# Nanobody design against DsrE

The target is the sulfur reduction protein DsrE.

Target sequence: MKHLILLNDPPYGTERSFNGLRLAYALAKSDPESEITVFLMADAVLCAKTGQKTPEGFYNIERMLHRVFTVKGRVLMCGSGMDARGLTEAEVIEGASRSTMDKLAEATLAADKMLVF

Starting nanobody, numbered sequentially along the chain: QVQLVESGGGSVQAGGSLRLSCAASGQISDDLSMGWFRQAPGKEREGVAALFRFDGETYYADSVKGRFTVSLDNAKNTVYLQMNSLKPEDTALYYCAAFDDLVPNFLAESNYLYWGQGTQVTVSA

The predicted pose of the binder on its target:
Amino acid sequence: MKHLILLNDPPYGTERSFNGLRLAYALAKSDPESEITVFLMADAVLCAKTGQKTPEGFYNIERMLHRVFTVKGRVLMCGSGMDARGLTEAEVIEGASRSTMDKLAEATLAADKMLVF
Amino acid sequence: QVQLVESGGGSVQAGGSLRLSCAASGQISDDLSMGWFRQAPGKEREGVAALFRFDGETYYADSVKGRFTVSLDNAKNTVYLQMNSLKPEDTALYYCAAFDDLVPNFLAESNYLYWGQGTQVTVSA
């Protein structure tokens, strides 16, 4: 089953991206035959920025993305959202890929379920 | 549906060491969040140290960094708190806490559902 999880919120200040990534991992864990695609759009592109440091004890979205990679989740990023925020590919975690609206449309048409956070 | 039993508390002179243990049983998740909390007389309970079972990452309150070490024995589902260079202000009832998923803040007690009964640590001057 193909799941598309579209994230819009920044890594911190709300918990929507936190919960979207928790769900992405839980879906793959519950059904190993699932195909998980996470698409980072708008402020959510900042979730994939390397070198994040959060207050002691606080969750770290970069580490949560690495957890999604352990279940072979695919992470795609809106390229125009990256450009608008000055986020370069060199500053993005390994495994996350620059992408496009056309690729989001392809993923949407192919998905069995799409969830927006 | 997680049970936690703390042990290893006791009395020690300032500068001494103690090792606390927290044995977890029941429905143990591979994604268990575990934390140590303490409550001194007349004070609110505070987060001391924690870890995330999935990746072994650890967290420490500023007051204990460099002195306390939290660690996990996966085979025994047991978390340890090694407390070195103990001070009288470390005197408290120490609790083990757990949640069977990732939490937003590992040092915040409100994120934890399961609690042990606590073990007393007393550090004399």

All structures are predicted, and every verdict on binding is computed from them rather than measured.

## L102I/L107F

What happens when two leucines in the binder's CDR3 are replaced? L102I/L107F is predicted to be beneficial and becomes the best design so far. I102 rests against target F18, R22 and M64, and F107 against target E56 and G57, just as the leucines did. The branched isoleucine or the broad ring may fit more snugly, but their effects cannot be separated.

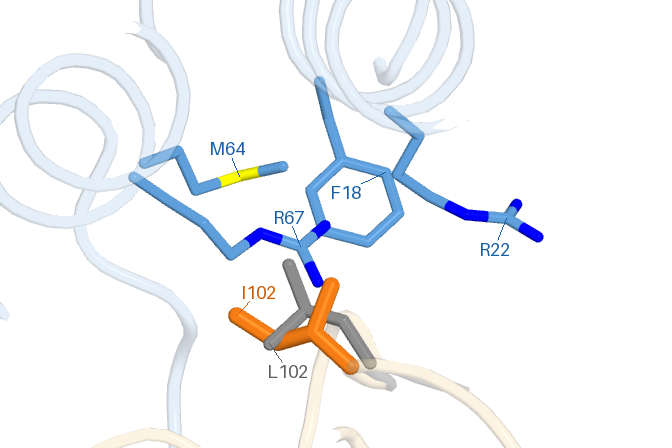
L102I near target F18, R22, M64 and R67, with the old side chain gray, the new one orange and target residues blue. Only one of the repeated predictions is pictured each time, with dashes for its possible hydrogen bonds; the text follows the consensus of the predictions, so the two can differ.

## E57D

Does it matter if an acidic CDR2 side chain is shortened? E57D scores far below the best design so far and is dropped. The salt bridge to target R63 survives, but packing against that arginine is lost, although binder F52 now touches it. Glutamate's extra carbon may matter with these neighbors.

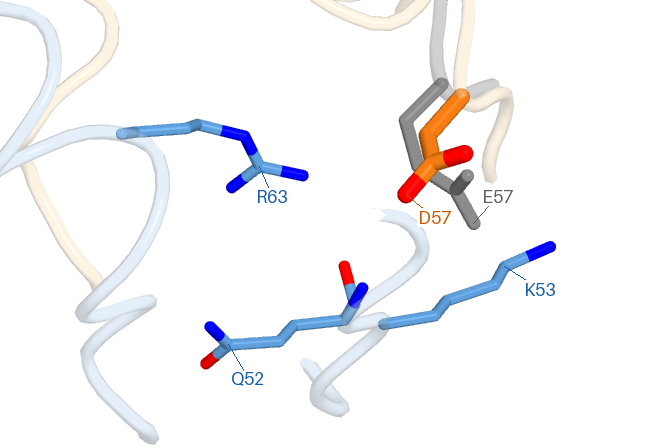
E57D near target Q52, K53 and R63, with the old binder laid onto the new pose.

## Y59S/F107Y

How does the binder fare with serine in CDR2 and tyrosine in CDR3? The calculation strongly disfavors Y59S/F107Y, so neither change is kept. Both original rings lie against target E56 and G57, whereas neither replacement makes steady contact. Binder N105 also leaves target F58. This target loop seems to have lost support, through either change or both.

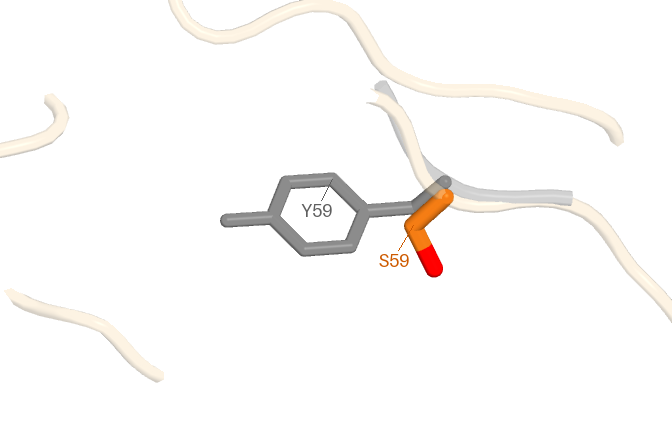
Y59S, with the old binder laid onto the new pose and no target residue close enough to draw.

## F52W/F99D/D101G

What comes of enlarging a CDR2 ring while changing two CDR3 residues? F52W/F99D/D101G is predicted to be deleterious and is set aside. W52 still packs on target R67, but G101 cannot form aspartate's salt bridges to target R22 and R67, and D99 loses a faint contact with R22. Binder D31 also lets go of target K29, which binder D30 picks up, and loses its hydrogen bond to target Y25. Removing the charge at 101 is a plausible cause, though not an isolated one.

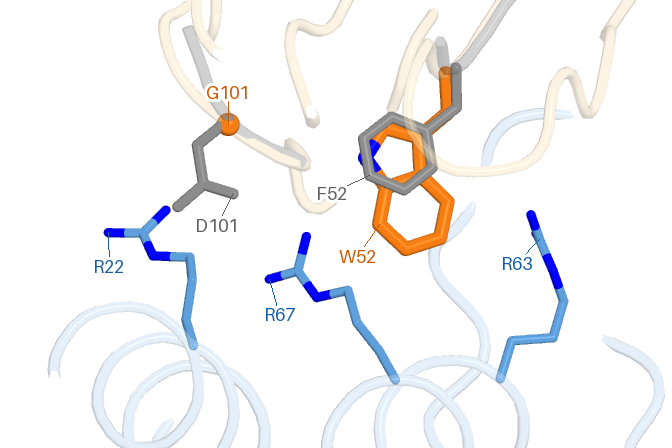
F52W and D101G near target R22, R63 and R67.

## D55N/P104F/F106D

Can CDR2 give up a charge while CDR3 gains one and loses its proline? D55N/P104F/F106D scores far lower and is discarded, and the complex cannot be modelled with confidence. Beforehand, D55 pairs with target R63, P104 nestles against target E15, F18 and Y59, and P104 and F106 make backbone hydrogen bonds to target Y59 and G57. Proline's rigidity may hold that stretch in shape, but any of the changes could be responsible.

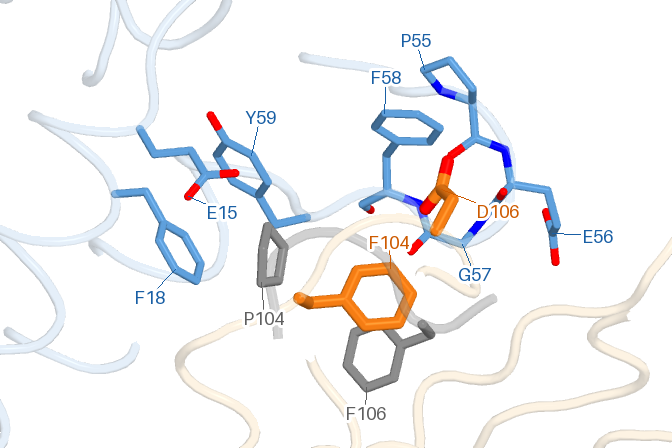
P104F and F106D near target E15, F18 and P55 through Y59, with the variant laid onto the earlier pose.

## F52W

What does the larger CDR2 ring do alone? F52W is favored by the calculation and joins the best design so far. Tryptophan packs on target R67 as phenylalanine did, and its wider, electron-rich ring probably suits arginine's flat, charged end. The earlier loss with F52W/F99D/D101G therefore points toward the CDR3 changes.

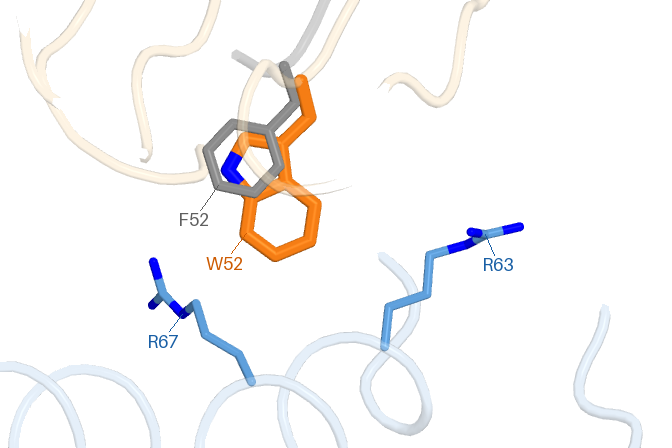
F52W near target R63 and R67.

## V103D

Is there room for a charge at the edge of the CDR3 contact? V103D is predicted to be strongly deleterious, so valine stays. Both side chains only graze target F18 and Y59, but neighboring binder P104 now loses contact with target E15. Valine may matter more for shaping the loop than for touching the target.

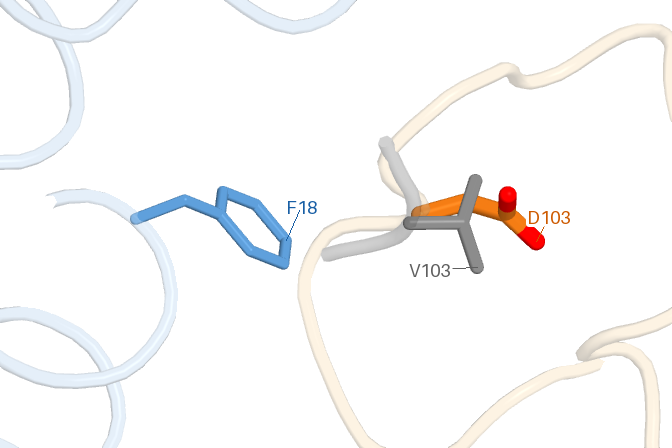
V103D near target F18.

## D31A/F54T/F107L

What if a side chain shrinks in each of CDR1, CDR2 and CDR3? D31A/F54T/F107L scores well below the best design so far and is not kept. A31 gives up aspartate's hydrogen bond and packing with target Y25 and its salt bridges to K29 and R67, although binder D30 takes over K29. T54 keeps target R67 but loses T70, and L107 keeps target G57 but loses E56. Contact thins at each site, so no change can be singled out.

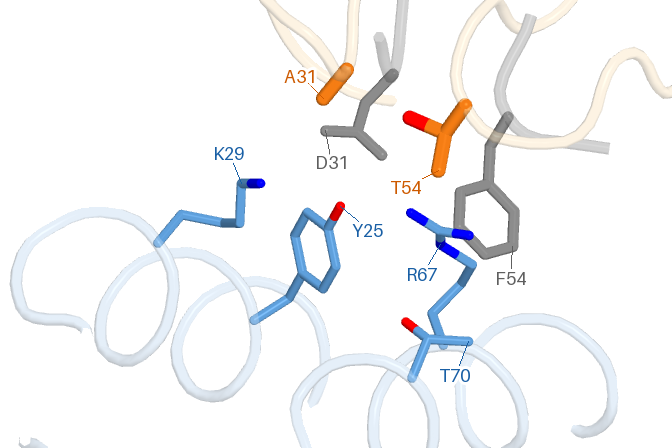
D31A and F54T near target Y25, K29, R67 and T70.

## F106R

Can arginine stand in for a CDR3 phenylalanine? F106R is heavily disfavored and is dropped, with no reliable placement of the binder. F106 lies against target G57 and hydrogen-bonds to it, backbone to backbone. Glycine leaves the main chain exposed, a surface that probably suits a compact, flat ring better than a flexible, charged chain.

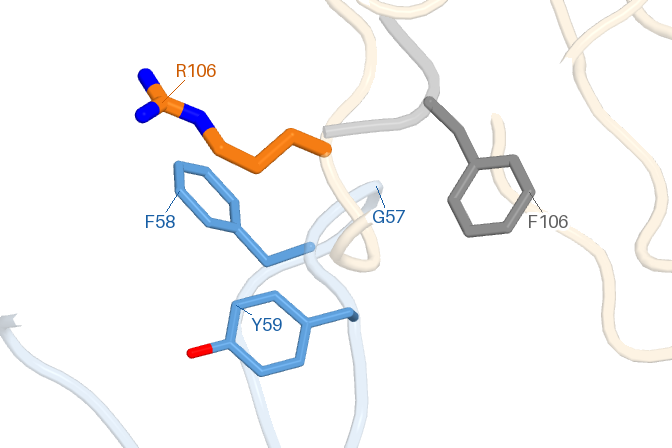
F106R near target G57, F58 and Y59, with the variant laid onto the earlier pose.

## I102L/F107L

What happens if the original CDR3 leucines return, now alongside W52? I102L/F107L scores far lower, so I102 and F107 remain. In this model L102 keeps target R22 and M64 but trades F18 for R67, while L107 holds only target G57. Binder N105 also loses target F58. This agrees with the first trial, again without separating the two positions.

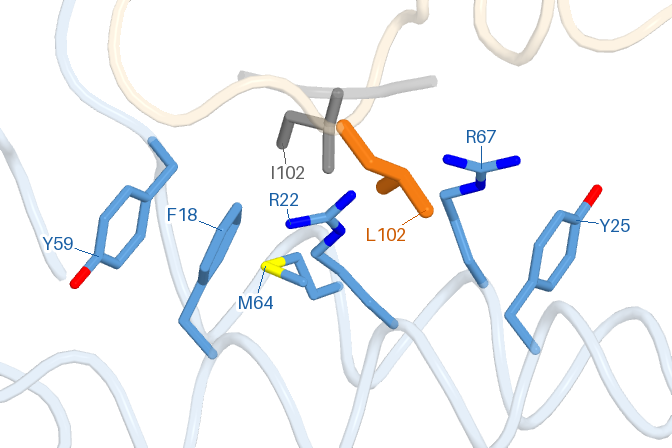
I102L near target F18, R22, Y25, Y59, M64 and R67.

## D101F/F106S

Can CDR3 gain a ring at one position and lose one at another? D101F/F106S is predicted to be strongly deleterious and is discarded. F101 merely brushes target R22, without the salt bridges to R22 and R67, and binder D31 loses target Y25 and R67. S106 keeps its contacts with target G57 and even adds a hydrogen bond, while binder W52 gains target Y59. The missing charge looks the likelier cause, but the lost ring may contribute.

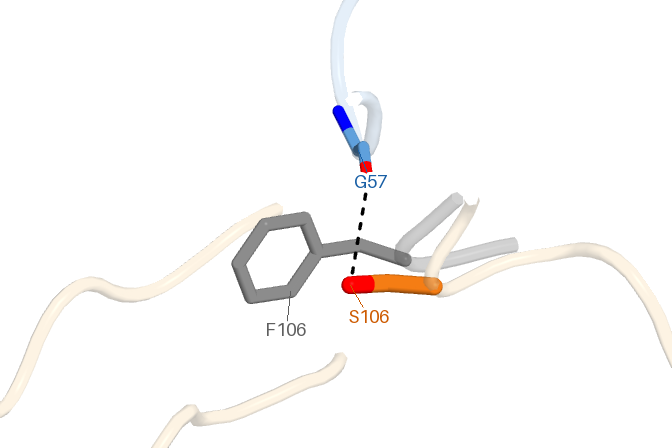
F106S near target G57.

## W52E/F54L/E57Y

What does rearranging the acids and rings of CDR2 do? The calculation strongly disfavors W52E/F54L/E57Y, and it is not carried forward. E52 forms salt bridges to target R63 and R67 in place of ring packing, L54 trades target T70 for Y25, and Y57 touches R63 without pairing charges. Binder D55 gains a salt bridge to R67 and binder Y59 a hydrogen bond to R63, but binder D31 loses target Y25 and R67. New polar contacts apparently do not make up for what is lost.

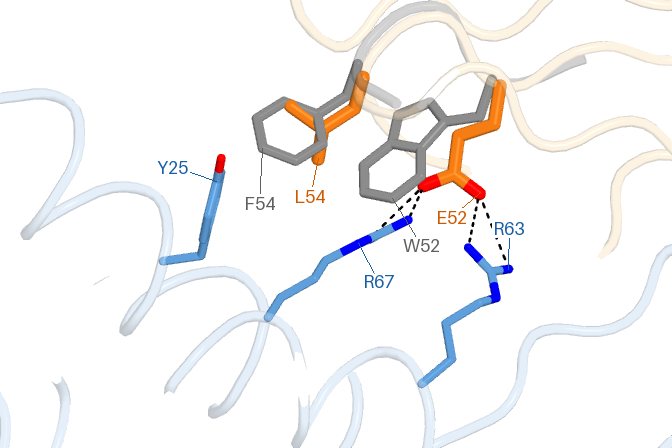
F54L and W52E near target Y25, R63 and R67, with the old binder laid onto the new pose.

## D55V

Can a small nonpolar residue replace this CDR2 aspartate? D55V scores below the best design so far and is dropped. The salt bridge to target R63 disappears, and valine makes no lasting contact. The cost probably comes from removing an interaction and supplying nothing in return.

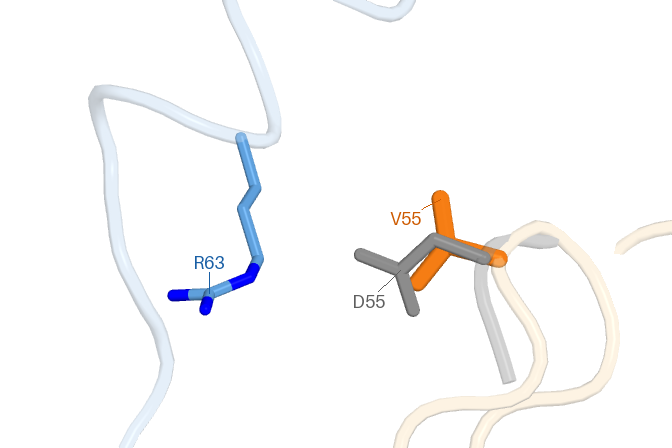
D55V near target R63.

## F107S

How does a small polar residue fare at this CDR3 position? F107S is predicted to be highly deleterious, and phenylalanine is retained. The ring covers target E56 and G57, whereas the serine variant has no trustworthy pose. Because this change stands alone, it suggests that bulk here helps seat the binder on the target loop.

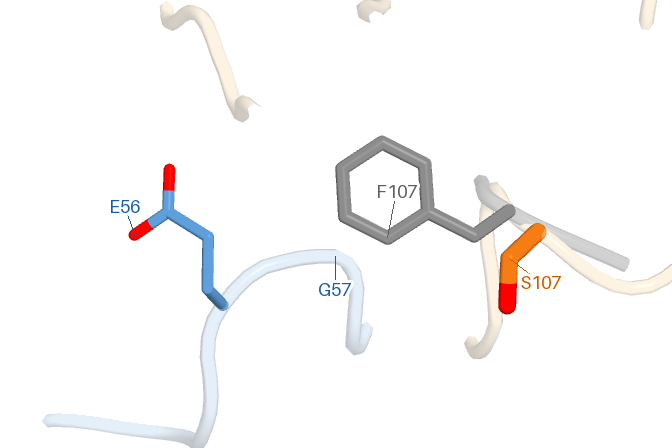
F107S near target E56 and G57, with the variant laid onto the earlier pose.

## D31T/D55W/E57D

What follows from threonine in CDR1, with tryptophan and a shorter acid in CDR2? D31T/D55W/E57D is predicted to be beneficial and becomes the best design so far. W55 gives up a salt bridge but spreads across target R63, H66, R67 and T70 and hydrogen-bonds to the R63 backbone. D57 keeps its salt bridge to R63, though not the packing. T31 hydrogen-bonds to R67, binder D30 takes over target Y25 and K29, and binder D101 adds packing on target R22.

The broad reach of W55, which valine lacks, is a plausible source of the gain, though it is not tested alone. Its cover of R63 may also explain why E57D, costly by itself, is accommodated here.

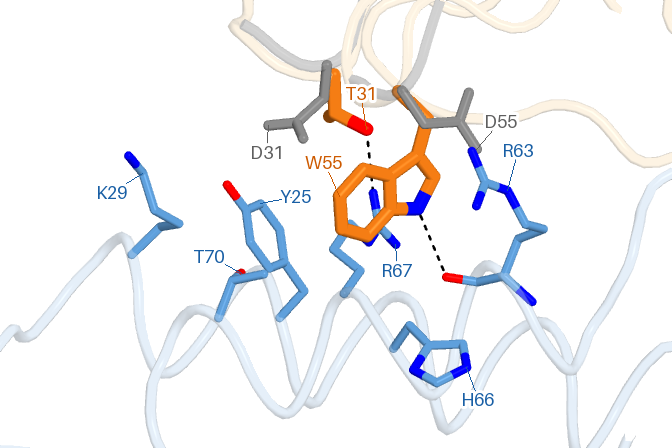
D55W and D31T near target Y25, K29, R63, H66, R67 and T70.

## T58S/F106W

What about a smaller CDR2 side chain with a larger CDR3 ring? T58S/F106W scores far lower and is set aside. S58 loses a marginal contact with target E56, while W106 keeps its hold on target G57. Elsewhere, binder W55 gains target M64 and binder F107 gains target F58, but binder T31 and W52 lose target R67 and binder F54 loses target T70. The binder may have shifted on the helix, through either change.

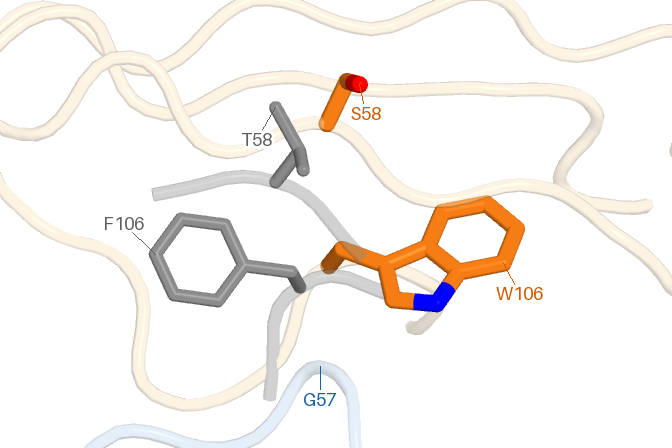
F106W near target G57.

## V103F

Does a ring suit the CDR3 position beside target F18? V103F is strongly disfavored by the calculation, so valine is kept. F103 loses even valine's light touch on target F18 and Y59. In CDR1, binder D30 loses target Y25 and K29, and T31 loses target R67. Local contacts explain little, but as with V103D, the effects elsewhere hint at a structural role for valine.

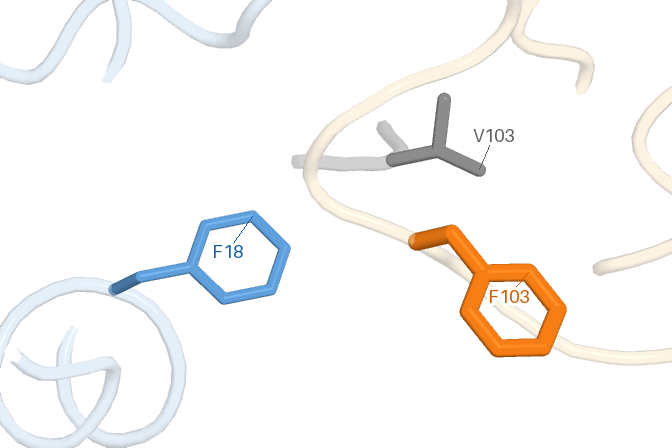
V103F near target F18.

## F54Q

Can a polar side chain replace this CDR2 ring? F54Q is predicted to be deleterious and is dropped. F54 packs on target Y25, R67 and T70, whereas glutamine hydrogen-bonds to Y25 and R67 and packs only on R67. Binder D30, T31 and W55 lose their hydrogen bonds to target Y25, R67 and R63, respectively. Glutamine seems to compete with its neighbors while covering less surface.

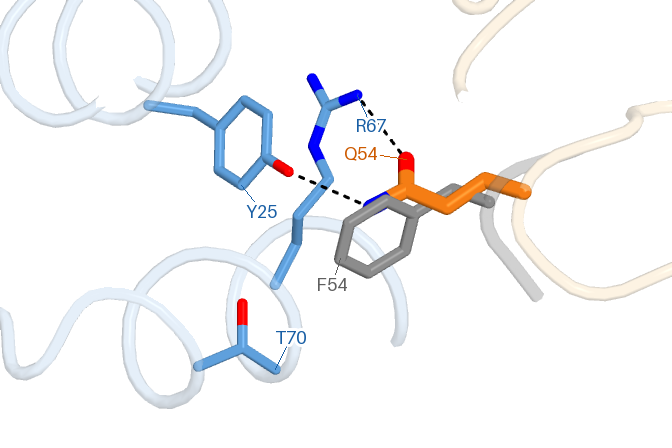
F54Q near target Y25, R67 and T70.

## The resulting design

The best design overall carries D31T/F52W/D55W/E57D/L102I/L107F. It scores far above the starting nanobody, and its interface is predicted with confidence.

Final sequence: QVQLVESGGGSVQAGGSLRLSCAASGQISDTLSMGWFRQAPGKEREGVAALWRFWGDTYYADSVKGRFTVSLDNAKNTVYLQMNSLKPEDTALYYCAAFDDIVPNFFAESNYLYWGQGTQVTVSA

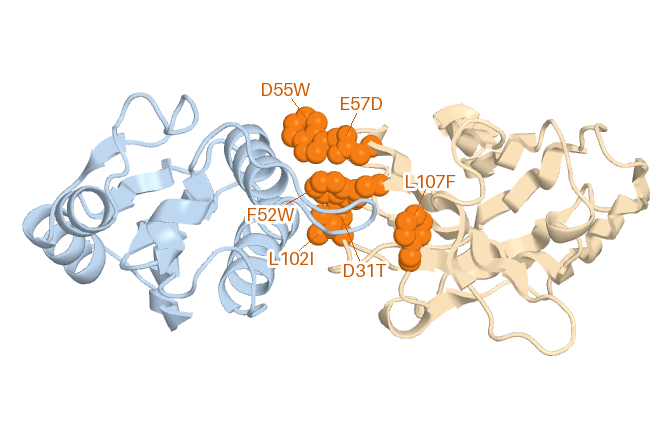
The whole complex, with the target pale blue, the binder pale orange and side chains that differ from the start as orange spheres.

## What this target wants

On the target helix bearing R63, H66, R67 and T70, the predictions favor broad aromatic side chains at binder positions 52, 54 and 55, with an acid at 57 to pair with R63. Aspartate at 57 is favored only together with T31 and W55. Binder D30 and T31 supply polar contacts to target Y25, K29 and R67.

In CDR3, the favored design has an acid at 101 for target R22 and R67, isoleucine at 102 against target F18 and M64, and valine at 103. Binder P104 and F106 make backbone hydrogen bonds to the target's E56–Y59 loop, while binder Y59 and F107 cover its E56 and G57. Framework Y60 and K65 also engage target E56. Positions 59, 101, 102 and 104 are changed only in combinations, so their individual preferences are less certain.

The predictions argue against charging or enlarging binder position 103, placing arginine at 106, shrinking 107, or removing the acid at 55 without supplying new contact. They also disfavor the variants that exchange aromatic packing for extra hydrogen bonds or salt bridges.